# A nanobody interface on the nucleoid-associated protein COZ65_04240

The target is COZ65_04240, a nucleoid-associated protein from unclassified Caldisericota, and the sequence used may represent one domain of it. Its site combines a helical face near the N-terminus with a C-terminal stretch of helix, loop and strand. Nothing here is measured: the structures are computed, and every outcome is inferred from them.

Target sequence: MKNLNEIMQKAKELQKKMEEIDIELTNARIEGESSGGAVKATVSGKLDLIFLSISKELINPEDKEMLEDMIVAAIREAQEKARKIAQEKLASLGLVGEFPGLGLMN

Starting nanobody: QVQLQESGGGLVQAGGSLRLSCKASGITFRIYIMTWYRQAPGKERELVALIFPNGFSITVDSVKGRFTISRDNVQNTVYLEMNNLKPEDTAVYYCNAAHVDSDDDYWGQGTQVTVSS

Predicted complex (target, then binder):
Amino acid sequence: MKNLNEIMQKAKELQKKMEEIDIELTNARIEGESSGGAVKATVSGKLDLIFLSISKELINPEDKEMLEDMIVAAIREAQEKARKIAQEKLASLGLVGEFPGLGLMN
Amino acid sequence: QVQLQESGGGLVQAGGSLRLSCKASGITFRIYIMTWYRQAPGKERELVALIFPNGFSITVDSVKGRFTISRDNVQNTVYLEMNNLKPEDTAVYYCNAAHVDSDDDYWGQGTQVTVSS
């Protein structure tokens, strides 16, 4: 068993690195798109929706359901990219795939 | 006034299970690293498991696969699920709270766990 002070100091160092990653993800802006870029969604690295852009040509009452589908698609793409970025940053610390608290610490 | 209160200890037969709880008050619990330590008679206090604010945890090899640490940031409580208990797990178990920016840890009073053969 390693020295207890050594273990706790390494834990504190790791916690600081995780806090830095949390700040980076919060400030990140990740874009997803659909319909060739006519719909764009921007999320943070924590998956919050920040901005949504819809081309005027898509604003037509007859296309409501299609537009809703395009909006969902753009958001999903942005969120999937953001999840990959978060996983890559955590992987650099040896923390992959099972890190439920990074974006959801309540 | 910071207070850490352990509970859930007791006497159990080898192979049995216990769940320890530690309720915290007087700190911003969600930003603290929470740790379970134990101290057997005549031995030095040893780290058993710790859990980061985000839920990532580390468990020592001697209890890996048998003990699981978890936390509830709404209830300000950290848990230690202890399964397949062995007589060598007999100890007083202590809850500890530490923060990266503080030199001072907070400690509970401890809860006795006794595992009979």
């Amino acid at each position: 068993m390693k020295n207890l002070n050594e273990i706790m100091q390494k834990a504190k160092e790791l916690q600081k690195k995780m806090e830095e990653i949390d700040i980076e993800l919060t400030n990140a802006r990740i874009e997803g798109e659909s319909s060739g870029g006519a719909v764009k969604a921007t999320v943070s690295g924590k998956l919050d929706l920040i901005f949504l852009s819809i081309s005027k040509e898509l604003i037509n009452p007859e296309d409501k359901e299609m537009l809703e589908d395009m909006i969902v698609a753009a958001i999903r793409e942005a969120q999937e990219k953001a999840r990959k970025i978060a996983q890559e940053k955590l992987a650099s610390l040896g923390l992959v795939g099972e890190f439920p608290g990074l974006g959801l610490m309540n | 006034q910071v207070q850490l209160q352990e509970s859930g200890g007791g006497l159990v037969q080898a192979g049995g299970s216990l769940r320890l709880s530690c309720k915290a008050s007087g700190i911003t619990f969600r930003i603290y690293i929470m740790t379970w330590y134990r101290q057997a008679p005549g031995k030095e206090r040893e780290l058993v498991a710790l859990i980061f604010p985000n839920g990532f945890s580390i468990t020592v090899d001697s209890v890996k696969g048998r003990f699981t640490i978890s936390r509830d940031n709404v209830q300000n409580t950290v848990y230690l699920e202890m399964n397949n208990l062995k007589p060598e797990d007999t100890a007083v178990y202590y809850c500890n709270a530490a923060h990266v920016d503080s030199d001072d840890d907070y400690w509970g009073q401890g809860t006795q766990v006794t595992v009979s053969s």

Residues are numbered sequentially along each chain, without an antibody numbering scheme. Every change is made in the binder, and each mutant is built on the running best and compared with it.

## CDR2 and the hydrophobic surface

The L50F, N54V, F56A and D101T mutant, set against the starting design, is predicted to be a weaker binder. It has no reliable pose and is dropped. Binder Leu50 originally rests on target Ala11 and binder Phe56 on target Leu95, while the other two positions only graze the target. Alanine probably cannot replace the ring, but no single change can be blamed.

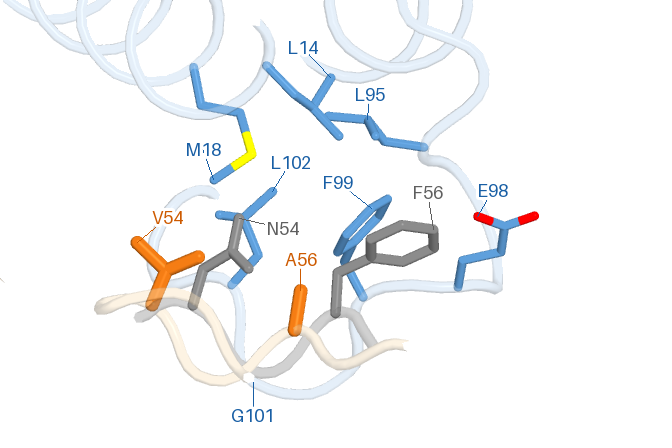
N54V and F56A near target Met18, Leu95 and Phe99, with old side chains gray, new ones orange and target residues blue. Only one of the repeated predictions is pictured each time, with dashes for its possible hydrogen bonds; the text goes by what most predictions agree on, which may be fewer bonds.

P53L with F56Y leaves the nanobody a stronger predicted binder, and both changes are carried forward. Leu53 keeps proline's packing on target Gln15 and adds a backbone hydrogen bond to it, plausibly because leucine has the amide hydrogen that proline lacks. The ring at 56 moves from target Leu95 to Leu90 and Asn106, and binder Asp101 gains a salt bridge with target Lys16.

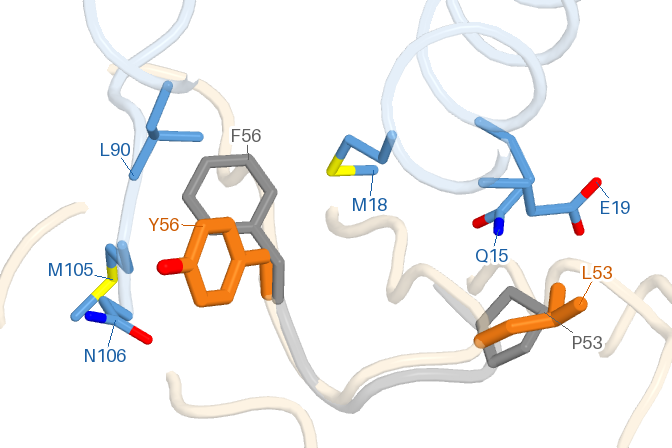
P53L and F56Y near target Gln15, Leu90 and Asn106, with the old binder laid onto the new pose.

After F52M and S102Y, the binder is expected to lose affinity relative to the running best. Phe52 spans target Ala11, Leu14, Gln15 and Met18, and methionine keeps all but Ala11. Tyr102 preserves the backbone hydrogen bond to target Lys12. A looser fit at 52 may be the cost, although the tyrosine cannot be excluded.

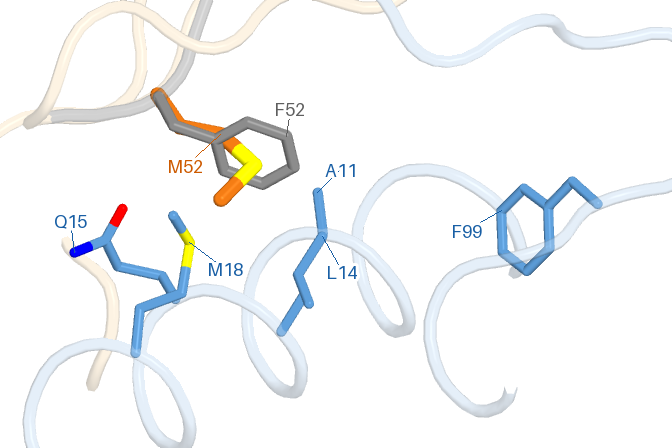
F52M beside target Ala11, Leu14, Gln15 and Met18.

Next to the running best, the mutant with I33W, L50I, F52S and S57E binds far worse in the model. No dependable pose emerges. Binder Ile33, Leu50 and Phe52 had converged on target Ala11, and Ser57 had hydrogen-bonded to the backbone of target Met105. Tryptophan may crowd the helix while serine leaves a hollow beside it.

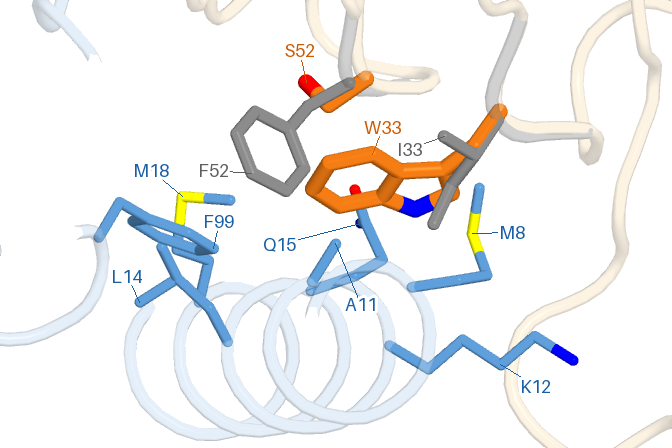
I33W and F52S laid onto the earlier pose, near target Met8, Ala11 and Leu14.

The Y56F and S57P mutant is computed to be an equivalent binder, so the running best stands. The ring at 56 returns from target Leu90 and Asn106 to Leu95. Proline gives up the hydrogen bonds to target Met105 and only brushes it. The contacts do not explain why this costs so little.

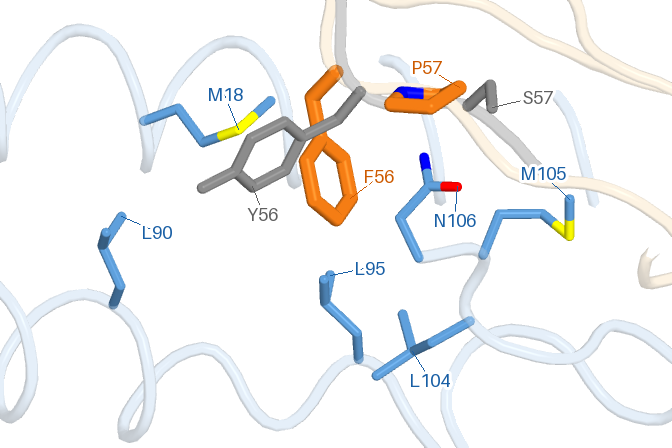
Y56F and S57P near target Leu90, Leu95, Met105 and Asn106.

## The helical face and the neighbouring strand

V100I with S102T gives an equally good binder by prediction, and neither change is kept. The side chain at 100 stays on target Gln15 and trades Lys16 for Lys12. Thr102 retains the hydrogen bond to target Lys12, as expected of a contact made through the backbone.

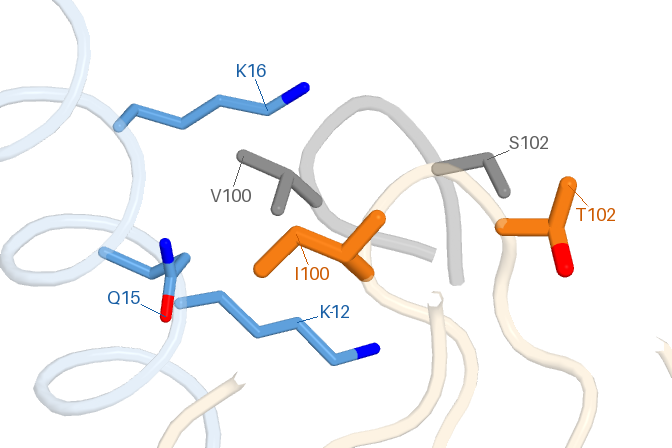
V100I and S102T beside target Lys12, Gln15 and Lys16.

After F52S and V100W, predicted affinity falls far below that of the running best. The model cannot place this mutant with confidence. Serine again removes the hydrophobic bulk against target Leu14 and Met18, and tryptophan may be too large where valine lay on target Gln15 and Lys16.

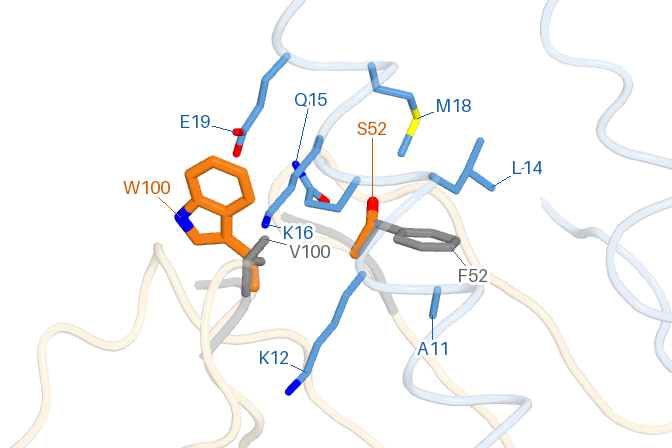
F52S and V100W laid onto the earlier pose, near target Leu14, Gln15, Lys16 and Met18.

The F52I and I58E mutant is modelled as binding far worse than the running best. Ile52 no longer reaches target Met18. Position 58, formerly packed on target Phe99 and Leu102, now forms a salt bridge with target Lys2 and lies on Ile7. The pose shifts, and binder Ser57 and Thr59 lose their backbone pairing with target Met105 and Gly103. A charge on this hydrophobic patch may be what displaces the binder.

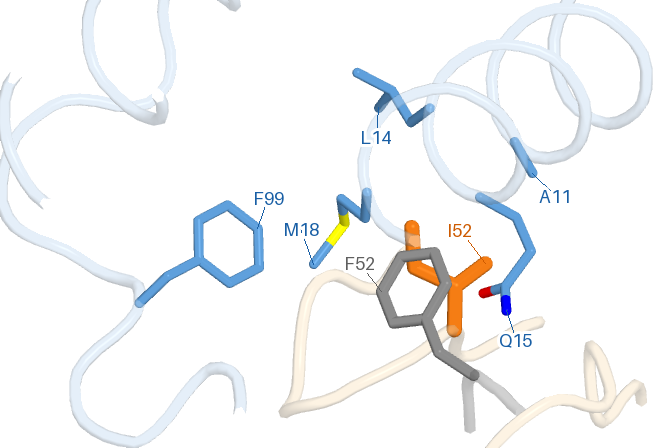
F52I beside target Ala11, Leu14, Gln15 and Met18.

The F52V and T59Y mutant is also a far weaker predicted binder. Its pose is unresolved. Valine is probably too short to cover the helix as Phe52 does. Tyrosine might also disturb the strand, where binder Thr59 pairs with target Gly103 and packs on Met105.

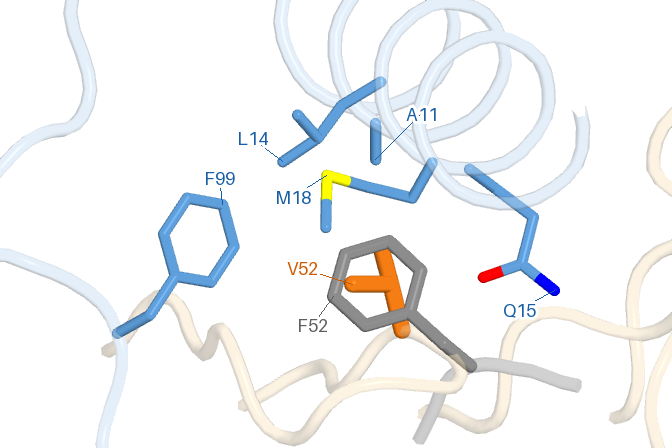
F52V near target Ala11, Leu14 and Met18.

T59S with N96T leaves predicted binding about the same, and the running best is unchanged. Ser59 keeps both the backbone pairing with target Gly103 and the packing on Met105, so threonine's methyl group seems dispensable. Binder Asn96 only skims target Met8, and its replacement makes no steady contact.

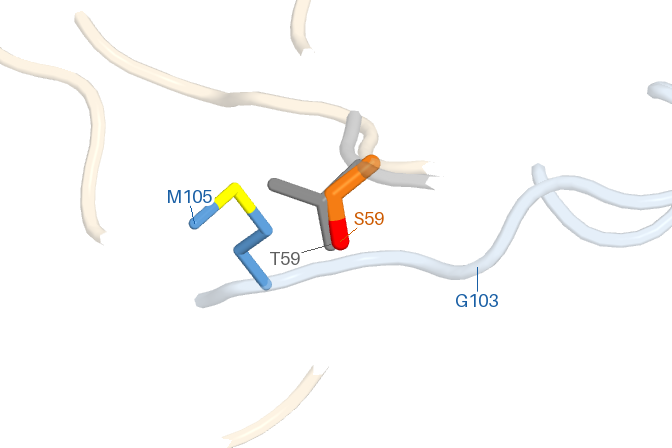
T59S beside target Gly103 and Met105.

After L50F, F52K, S57D and V100I, the binder is expected to show a large loss in affinity. No credible pose is found. Lysine brings a charge to the nonpolar surface of target Leu14 and Met18, and aspartate brings another beside target Met105. Either could be costly, whereas Ile100 has already been tolerated.

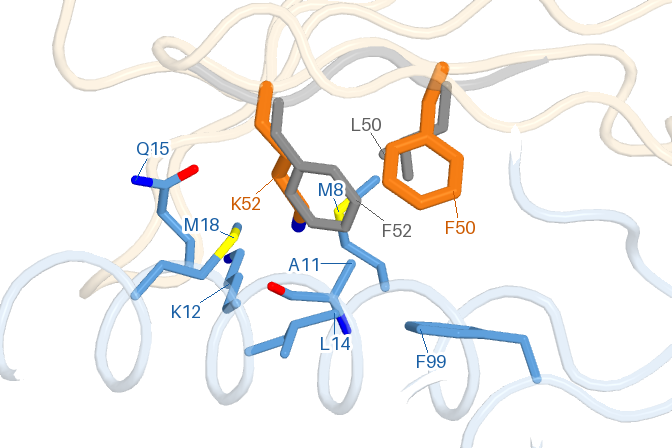
L50F and F52K laid onto the earlier pose, near target Met8, Ala11, Leu14 and Met18.

Next to the running best, the F52E and L53A mutant is computed to bind far worse. It too lacks a settled pose. Alanine shortens the side chain that packed on target Gln15, and glutamate replaces the ring on target Leu14 and Met18. Together with the lysine mutant, this suggests that position 52 accepts neither charge.

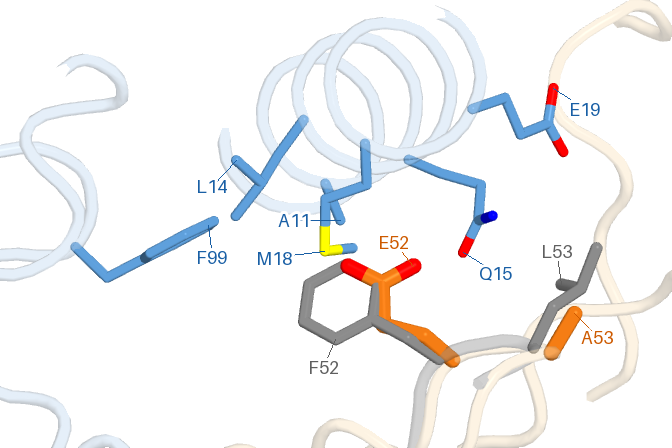
F52E and L53A laid onto the earlier pose, near target Leu14, Gln15 and Met18.

The Y56I and V100E mutant is an equivalent binder in the model and is not retained. Ile56 gives up packing on target Leu90 and Asn106 for glancing contacts. Glu100 adds target Lys12 to valine's contacts with Gln15 and Lys16, but approaches the like charge of target Glu19. This polar stretch appears to accommodate a charge.

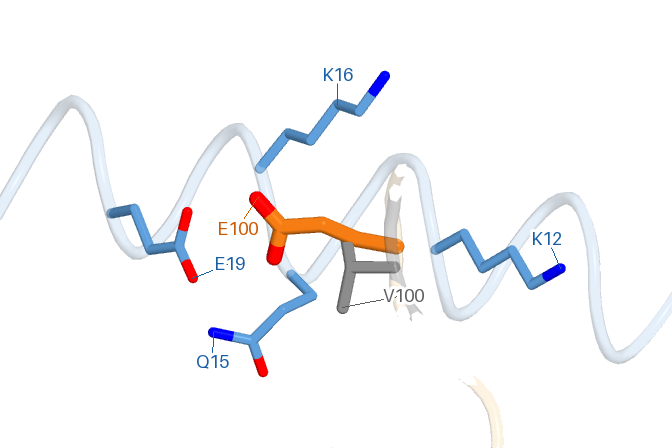
V100E among target Lys12, Gln15, Lys16 and Glu19.

## The ends of the helical face and the surrounding loops

N54F with D101H leaves the nanobody a stronger predicted binder, and this mutant becomes the running best. Asn54 merely grazes target Met18, whereas phenylalanine packs on Met18, Ile21, Asp22, Leu25 and Leu90. His101 exchanges the salt bridge with target Lys16 for a hydrogen bond to target Glu19, and binder Arg30 gains a salt bridge with target Asp22. Covering this largely hydrophobic patch is the likeliest benefit, though the changes are not tested separately.

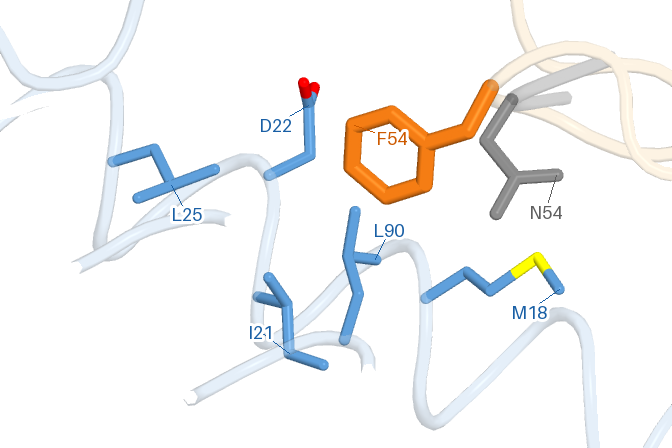
N54F against target Met18, Ile21, Asp22, Leu25 and Leu90, with the old binder laid onto the new pose.

After Y32D and L50G, a large loss in affinity is predicted. The mutant has no trustworthy pose, although binder Tyr32 had only light contact with target Gln15, and binder Leu50 with target Met8 and Ala11. Such contacts do not account for the loss; these side chains may instead support the nanobody's own loops.

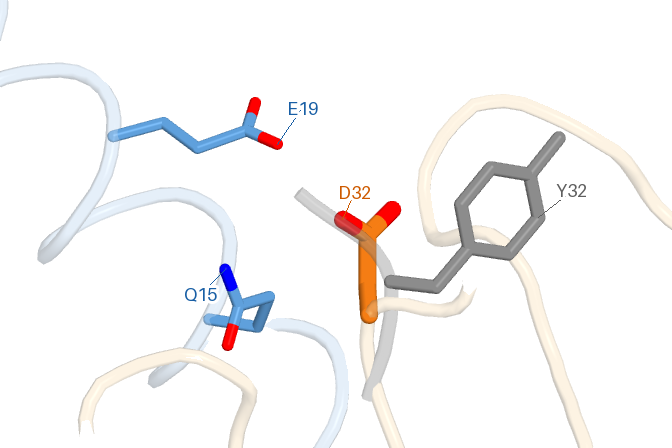
Y32D near target Gln15 and Glu19.

The L50F and F52L mutant is modelled as binding about as well as the running best, which stays in place. Leu52 holds target Leu14 and Met18 but releases Ala11 and Phe99. Phe50 turns light contact into packing on target Ile7, Met8 and Ala11. The larger residue at 50 may compensate for the smaller one at 52.

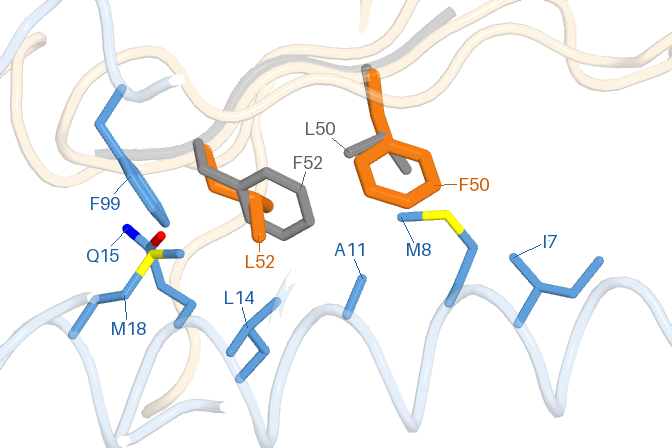
L50F and F52L along target Ile7, Met8, Ala11, Leu14 and Met18.

The mutant combining R30G, L50F, F52L and S57M is a stronger predicted binder, and all four changes are carried forward. Phe50 now also reaches target Phe99, and Leu52 adds target Gln15. Met57 keeps the backbone pairing with target Met105 and packs against it. Gly30 forfeits the salt bridge with target Asp22, but relieves a like-charge approach to target Lys46 and hydrogen-bonds through its backbone to target Gln15. Since L50F and F52L were neutral as a pair, the gain appears to need R30G, S57M or both.

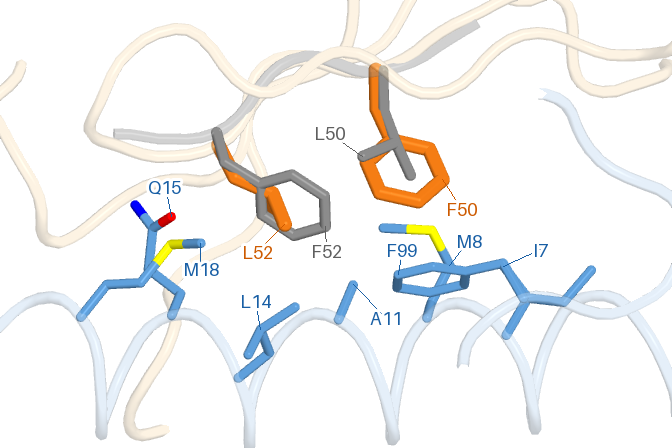
L50F and F52L near target Ile7, Ala11, Leu14, Met18 and Phe99.

V100T with D105E leaves predicted binding about level, and neither change is adopted. Thr100 keeps target Gln15 and Lys16, adds Lys12 and hydrogen-bonds to Glu19. The new bond may only repay the cost of shedding water from polar groups. Binder position 105 makes no steady contact before or after.

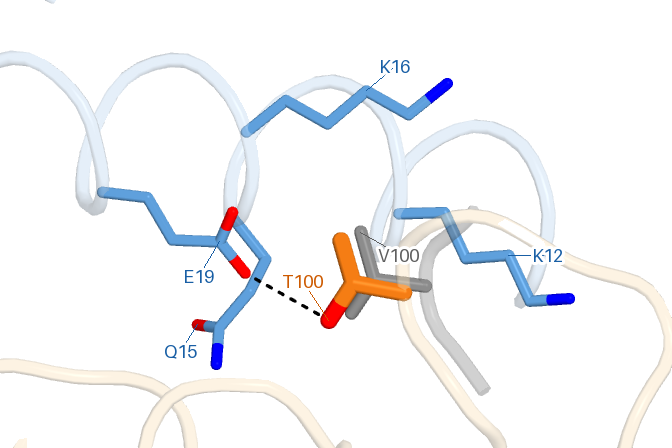
V100T among target Lys12, Gln15, Lys16 and Glu19.

After G30S, I31N, F54N and M57S, the binder is expected to lose much of its affinity. Asn54 abandons the patch around target Ile21, Leu25 and Leu90 and only brushes Met18. Ser30 loses the bond to target Gln15, Ser57 loses target Met105, and Asn31 makes no steady contact. The pose shifts, plausibly because several anchors go at once.

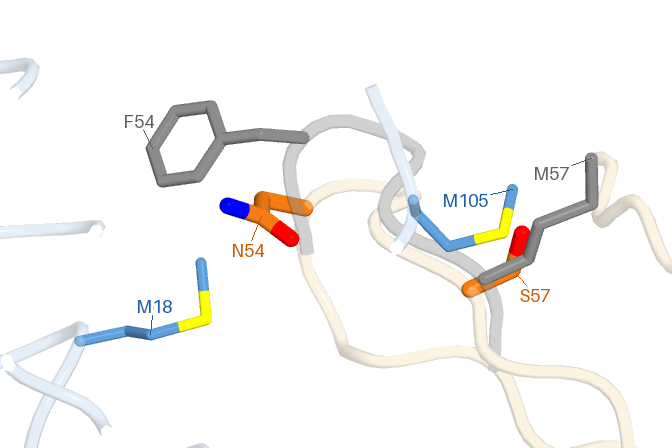
F54N and M57S near target Met18 and Met105, with the old binder laid onto the new pose.

## What the target asks of a binder

The best design overall carries R30G, L50F, F52L, P53L, N54F, F56Y, S57M and D101H. It is predicted to bind far better than the starting nanobody, with moderate confidence in the modelled interface.

Final nanobody: QVQLQESGGGLVQAGGSLRLSCKASGITFGIYIMTWYRQAPGKERELVAFILLFGYMITVDSVKGRFTISRDNVQNTVYLEMNNLKPEDTAVYYCNAAHVHSDDDYWGQGTQVTVSS

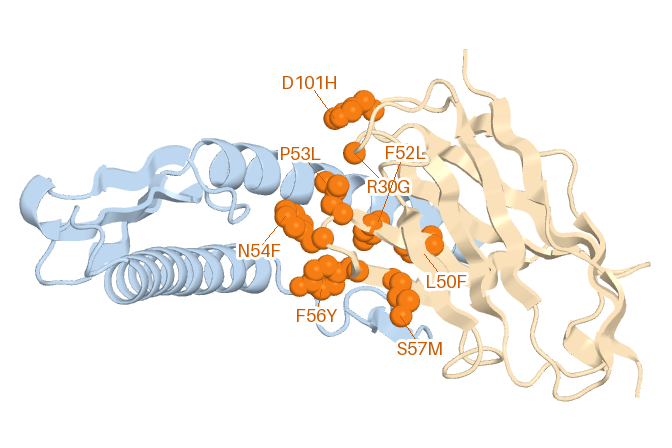
The final complex, with the target pale blue, the binder pale orange and side chains that differ from the start as orange spheres.

The predictions favor a hydrophobic CDR2 that joins the target's helical face to its C-terminal segment. Binder positions 50 and 52 work best as Phe and Leu, covering target Ile7 to Met18, and Phe also serves at 52. Leu53 suits target Gln15, while Phe54 fills the patch formed by target Met18, Ile21, Leu25 and Leu90. Binder Tyr56, Met57 and Ile58 supply nonpolar packing on the C-terminal segment, with binder positions 57 and 59 pairing through the backbone with target Met105 and Gly103.

The polar edge is more permissive. Binder position 100 accepts Val, Ile, Thr or Glu, and binder Gly30 and His101 offer hydrogen bonds to target Gln15 and Glu19. Although the evidence comes from combined changes, the predictions argue against small, β-branched or charged residues at binder position 52, a charge at 58, and stripping the side chains from 32 and 50.